# A helical binder against a phage tail assembly chaperone

A phenylalanine sits in a loop of the target, a phage tail assembly chaperone from Vallitalea guaymasensis, with acidic residues following it in the chain. Together with aromatic and aliphatic side chains on nearby helices, it forms the site for an 81-residue minibinder.

Target sequence, possibly a single domain of the protein: MENKSILDILLETDINKISELSKTTVEINRLSKVLGEKLILDIRALTSQELEIIEGDNIYEKYIIKAVTIEGKKLTDPILLNKFNIKDPLKIVNKLFNAGEIFNLYKKISSLSGFDEESVKEIKN

Starting binder: SRAKREAIFRRARRSYRRLIRFLRRRGASPEILRIVRRDYRAIVRRYRRASGRLRVSLLLHAVSYAIAQLQTNAFELLAAQ

This is the structural model for those sequences.
């Protein structure tokens, strides 16, 4: 009775599980205090296709508008843009979040997207 | 696109220089400054070697994240001194 090889396990695993985007939730403590209720953001990894599009200026903000939802709604949802009278959707990020929050959100999205050193480790013999 | 690849490294250098100025204003020791400079140079060397083998978009995001981690590590070192 032999254990399955890792290749056998990979071949048997549902492709949808393999391709599923990493995700997590975070709380923005400052905004939770302002609102009187916890503000929880849903954050997901970006796909390779989404990363191909992101370039130029405002990279942190571009990550955030793609990766973040609140109760299933994007930050760029017209309801939010209309409330804050925002014409350029990218500006919603700086309306909601301060510089430190934006920096930490960017890092979390990048880590979920596989740019953390821990995602691929060299094994030395 | 060599110009886009060089722009990525120029952006990283500007971020690094801002980080060093910030650390000096906050009283970071010479030891901390040496560590941050060493780690910055390692990031640049690693990704300049890889530059021709990576798509420009991937290089941008890998370098940007590495510099963000450098900033985080530098803040931790400063807090611990």

All structures here are computed, and every gain, loss or tie in binding is an estimate rather than a measurement. Each mutant carries one substitution and is compared with the template, the best design up to that point.

## The first helix and the face of the third

The first mutant has lysine in place of the binder's Arg11, a first-helix residue that grazes the target's Ile59. Once this substitution is made, the binder is predicted to grip about as tightly as the template, which is retained. Lysine grazes Ile59 too, and one long, positive side chain apparently stands in for another. The salt bridge from binder Arg46 to target Glu117 disappears at no evident cost.

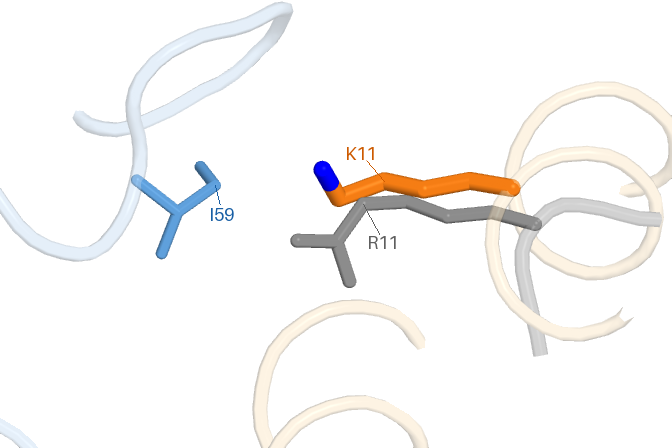
Lysine in place of Arg11 near the target's Ile59, with the old side chain gray, the new one orange and target residues blue. The close-ups each come from a single predicted structure, whose polar contacts are dashed; a bond that most other predictions lack is treated as absent in the text.

On the third helix, valine goes in place of Ala68, whose methyl group rests against the target's Phe103, Tyr106 and Lys107. Binding is expected to decrease relative to the template. Valine keeps those neighbors and also reaches the target's Tyr60, so extra contact is no guarantee of a better fit. The space probably suits a smaller group, and valine's branch next to the backbone is awkward in a helix.

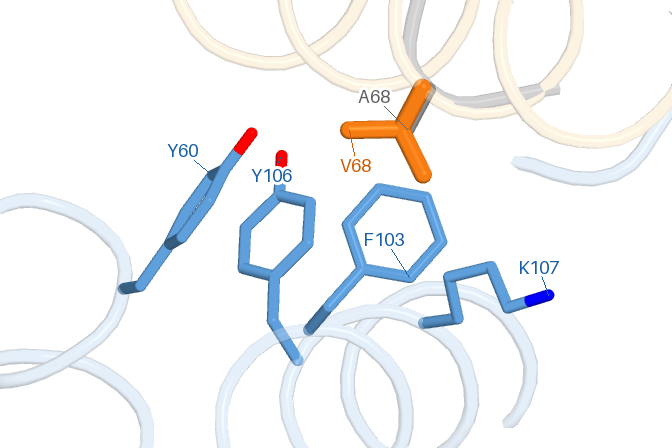
Valine in place of Ala68, with the target's Tyr60, Phe103, Tyr106 and Lys107.

Asparagine in place of Arg11 again alters the binder's light contact with Ile59. In the prediction, it renders the binder less potent at binding. Asparagine hydrogen-bonds to the target's Asp57, and binder Gln69 to target Lys107. However, the Arg46 salt bridge is lost, as is the hydrogen bond from binder His61 to the backbone of target Ile54. A short, neutral side chain may suit this acidic neighborhood less well than arginine or lysine.

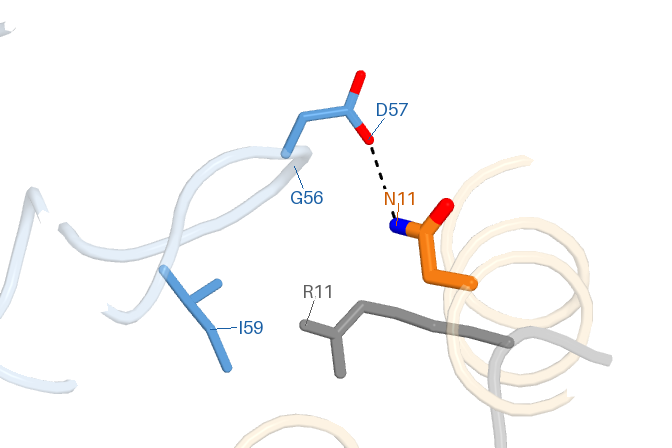
Asparagine in place of Arg11, with the target's Gly56, Asp57 and Ile59.

The next mutant puts isoleucine in place of Leu60, a third-helix residue lying against the target's Glu55 and Ile59. Benchmarked against the template, it ranks lower for predicted binding. Isoleucine only brushes Ile54, Glu55 and Ile59, although binder Ser64 gains a hydrogen bond to target Tyr106. The two isomers are similarly hydrophobic, so shape is the likely cause: isoleucine branches closer to the backbone and seems to fill this space less well.

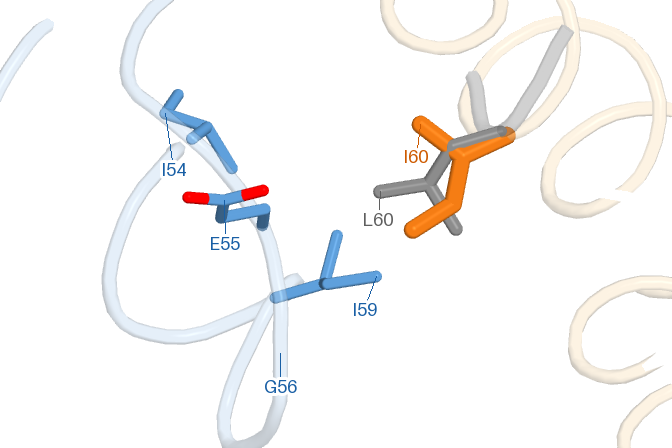
Isoleucine in place of Leu60, with the target's Ile54, Glu55, Gly56 and Ile59.

Arginine in place of Leu58 changes a third-helix residue that leans on the target's loop phenylalanine, Phe115. This mutant is predicted to be far looser than the template. No reliable arrangement of the complex emerges, so there are no new contacts to read. Plausibly, leucine supplies nonpolar packing that a charged side chain cannot.

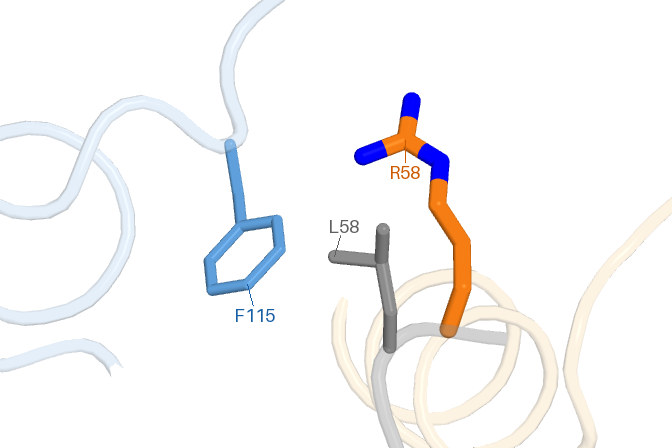
Arginine in place of Leu58, with the target's Phe115.

Back on the first helix, lysine goes in place of Arg18, which has no lasting contact with the target. The binder is predicted to hold on about as tightly as before. Lysine also stays clear of the target, and preserving the charge away from the interface presumably changes little. The starting design remains the template.

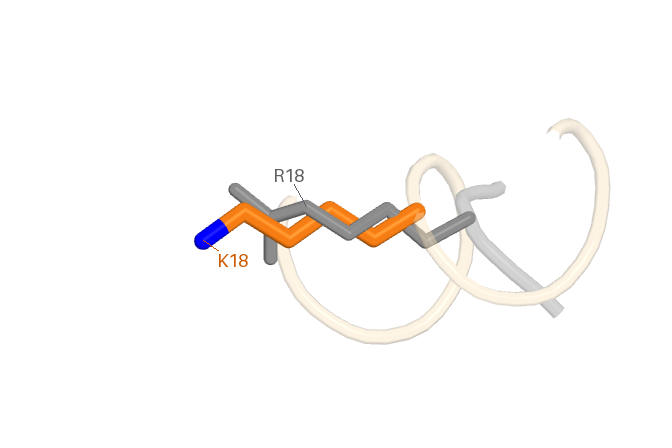
Lysine in place of Arg18, with no target residue near enough to be drawn.

## Around the target's Tyr60 and Tyr106

Phenylalanine in place of Ser64 enlarges a third-helix side chain that only skims the target's Ile59 and Tyr106. Binding is expected to increase, and this mutant becomes the template. The ring settles against the target's Ile59, Tyr60 and Tyr106, probably covering a hydrophobic patch that serine is too small and polar to use. Elsewhere, binder Arg11 gains a hydrogen bond to the backbone of target Gly56, while Ala68 loses its packing against Lys107.

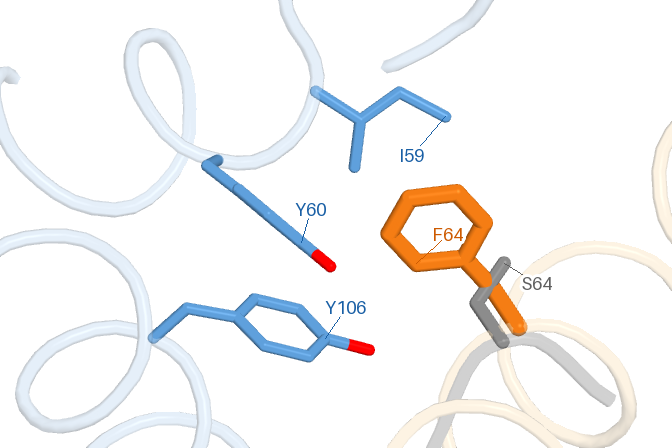
Phenylalanine in place of Ser64, with the target's Ile59, Tyr60 and Tyr106.

In the new template, the binder's Leu58 makes only glancing contact with Phe115. Glutamine in place of Leu58 renders the binder much less potent in the prediction. Glutamine finds no steady partner, and the interface shifts. Binder Arg11 and Ala68 gain packing on target Gly56 and Tyr60, and binder Ser57 trades packing on Glu52 for a hydrogen bond. Meanwhile, His61 loses its bond to the Ile54 backbone and Phe64 comes away from Tyr106. With so little direct contact, leucine may matter mainly for supporting the binder's own helix and its seating.

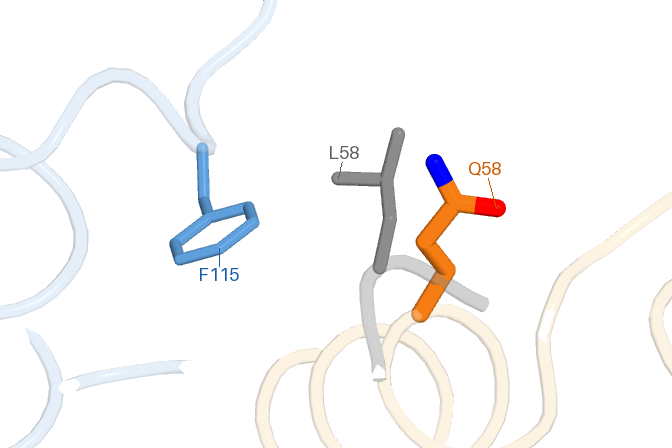
Glutamine in place of Leu58, with the target's Phe115.

Farther along the third helix comes leucine in place of Gln71, which lightly touches the target's Tyr60 and Phe103. Set against the template, the mutant ranks lower for computed binding. Leucine makes no persistent contact with the target. Nearby aromatic rings do not ensure that a hydrophobic substitution will pack, and glutamine's reach or polarity may be more useful at this edge.

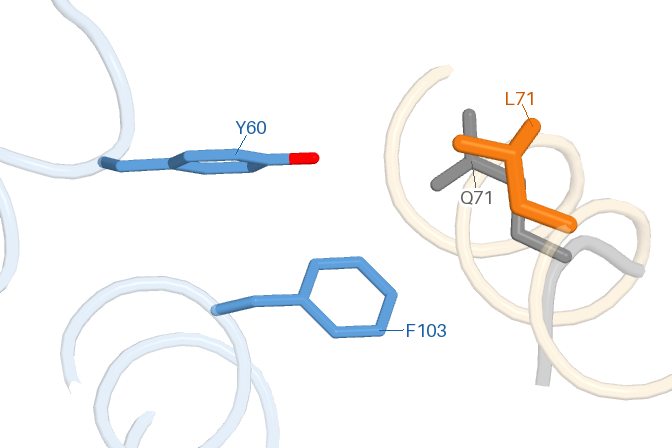
Leucine in place of Gln71, with the target's Tyr60 and Phe103.

Aspartate in place of Ala68 introduces a charge where the binder's methyl group meets Phe103 and Tyr106. The prediction is for a much looser complex than the template forms, and the model cannot place the binder with confidence. Burying a carboxylate against aromatic rings would strip it of water, a cost that the nearby target Lys107 apparently does not repay. Taken with valine, this suggests a need for something both small and nonpolar.

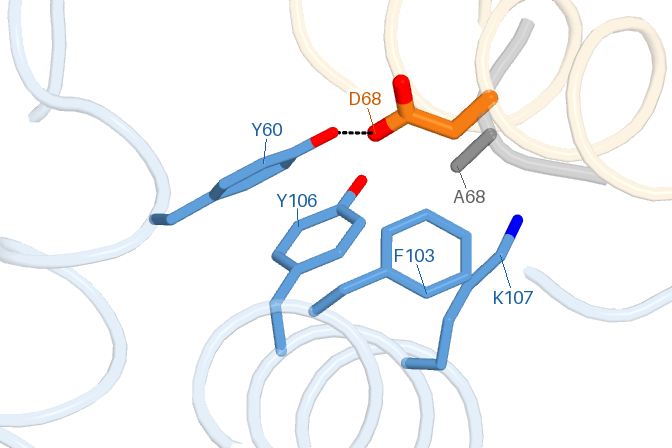
Aspartate in place of Ala68, with the target's Tyr60, Phe103, Tyr106 and Lys107.

Leucine in place of Asn73 alters a third-helix position with no sustained target contact. With this substitution, the binder is predicted to grip more tightly, and the mutant becomes the template, carrying Phe64 and Leu73. Leucine does not engage the target either, but binder Tyr65 now packs against Tyr106 and hydrogen-bonds to Asp116. The effect looks indirect: leucine favors a helix more than asparagine does and may steady the face that meets the target.

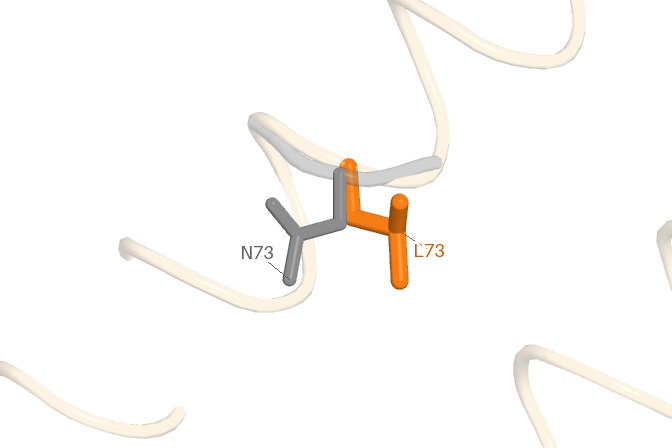
Leucine in place of Asn73, with no target residue near enough to be drawn.

## From Ile59 to the Phe115 loop

Isoleucine in place of Leu60 returns on this template, where leucine still lies against the target's Glu55 and Ile59. Binding is expected to fall sharply. Isoleucine packs only against Ile59. Binder Ala68 regains Lys107, but Phe64 loses its packing on the target's Tyr60 and Tyr106, and Tyr65 its packing on Tyr106. The branch near the backbone seems to unsettle the aromatic contacts a turn farther along the helix.

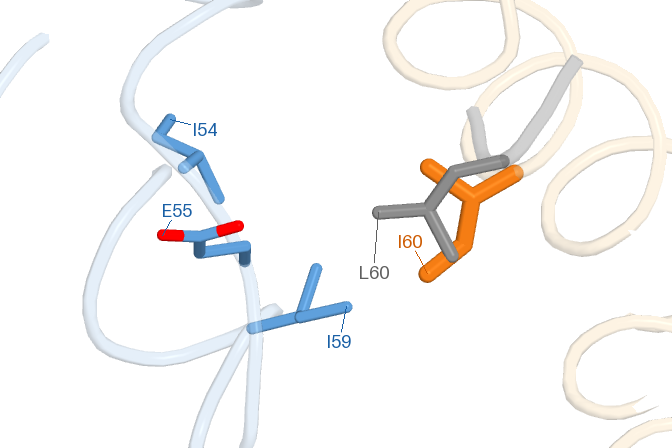
Isoleucine in place of Leu60, with the target's Ile54, Glu55 and Ile59.

Methionine in place of Arg11 replaces the binder side chain that now hydrogen-bonds to the backbone of Gly56. It renders the binder less potent, by the model's estimate. Methionine keeps no stable contact, and the bond from binder Tyr65 to target Asp116 also goes. Length alone is apparently insufficient. The results with lysine, asparagine and methionine together point to a preference for positive charge.

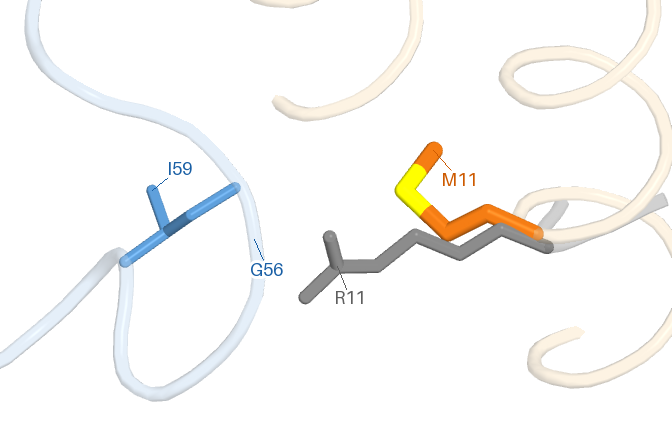
Methionine in place of Arg11, with the target's Gly56 and Ile59.

Proline in place of Leu58 again changes the binder residue that brushes Phe115. Compared with the template, this mutant ranks far lower for predicted binding, and no dependable bound structure is obtained. Proline lacks a backbone amide hydrogen and constrains the chain, so it may distort this end of the third helix. Like arginine and glutamine, it probably also fails to reproduce leucine's packing.

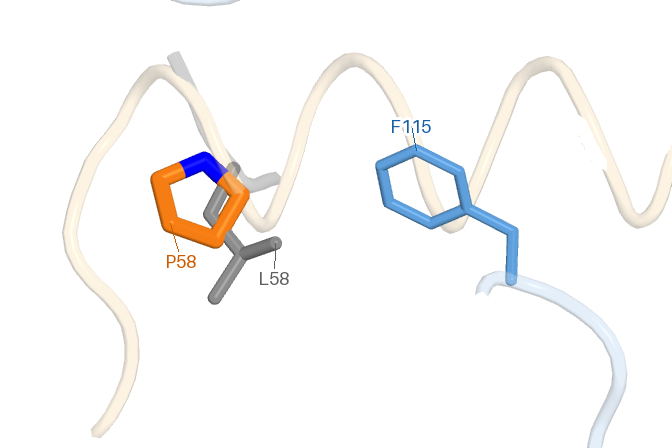
Proline in place of Leu58, with the target's Phe115.

Phenylalanine in place of Leu60 sets a ring where the binder meets Glu55 and Ile59. The mutant is predicted to be tighter than the template and succeeds it, adding Phe60 to Phe64 and Leu73. The ring packs against Ile59 and gives up Glu55, so the contacts alone do not explain the gain. A broad, flat side chain may cover Ile59 better while avoiding isoleucine's early branch.

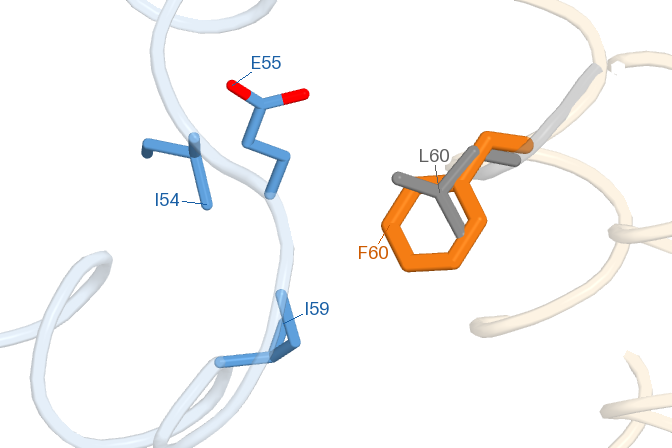
Phenylalanine in place of Leu60, with the target's Ile54, Glu55 and Ile59.

Aspartate in place of Ala62 changes a small third-helix residue that sits against the target's Phe115. Once it is introduced, the binder is predicted to grip far more loosely than the template, and no trustworthy binding geometry results. A carboxylate is a poor partner for a nonpolar ring, and repulsion from the target's Asp116 and Glu117 may add to the penalty.

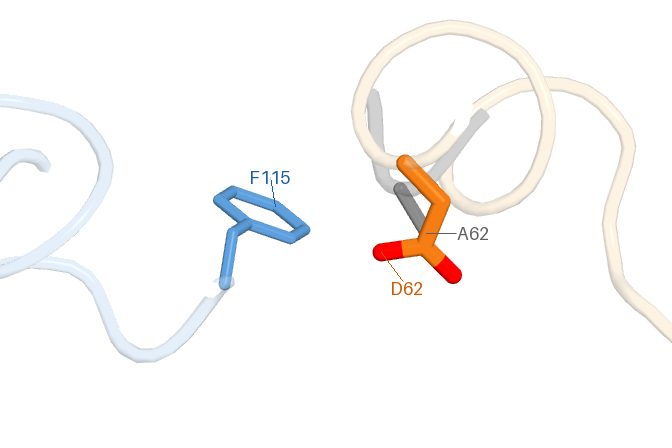
Aspartate in place of Ala62, with the target's Phe115.

On the second helix, lysine goes in place of Arg46, which forms a salt bridge with the target's Glu117. Binding is expected to stay level, and the template is unchanged. Lysine makes the same bridge, suggesting that either positive group serves here.

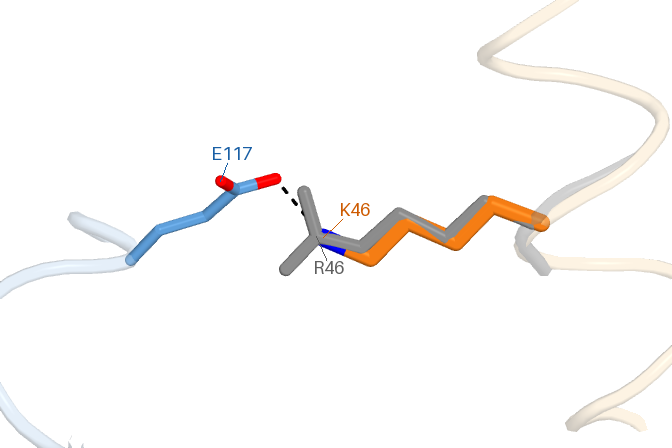
Lysine in place of Arg46, with the target's Glu117.

## The site as a whole

The best design carries Phe60, Phe64 and Leu73. It is predicted to bind far better than the starting design, and its interface is modelled with confidence.

Final binder: SRAKREAIFRRARRSYRRLIRFLRRRGASPEILRIVRRDYRAIVRRYRRASGRLRVSLLFHAVFYAIAQLQTLAFELLAAQ

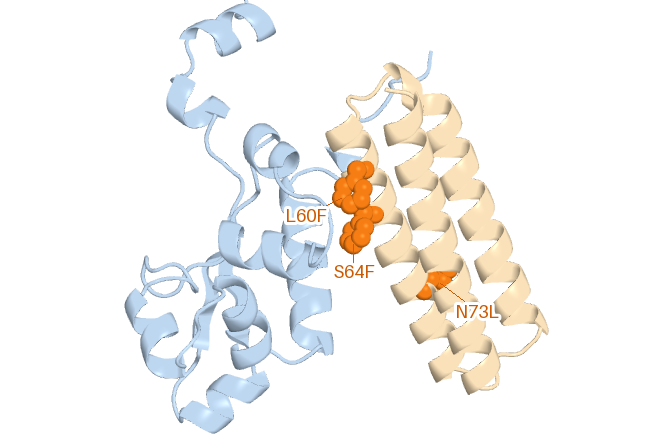
The whole final complex, with the target pale blue, the binder pale orange and the side chains that differ from the start as orange spheres.

The predictions favor a binder whose third helix carries most of the interface. They favor phenylalanine at binder position 60, against the target's Ile59, and at 64, against Ile59, Tyr60 and Tyr106. Alanine suits position 62 beside Phe115 and position 68 beside Phe103 and Tyr106. Leucine is preferred at 58 and 73, and glutamine over leucine at 71, although none of these has much direct contact. At the margins, arginine or lysine serves at 11 and 46.

Other binder residues contribute in the model but are untested by substitution. His61 nestles among the target's Leu51, Ile54, Tyr63 and Phe115, hydrogen-bonding to Tyr63 and to the backbone of Leu51 and Ile54. Tyr65 lies along Tyr106, Lys107, Ser110 and Phe115 and bonds to Asp116. Arg55 and Ser57 meet Glu52, and Thr72 bonds to Lys107.

The predictions disfavor aspartate at 62 or 68, early-branching side chains such as isoleucine at 60 or valine at 68, polar residues or proline at 58, and loss of the positive charge at 11.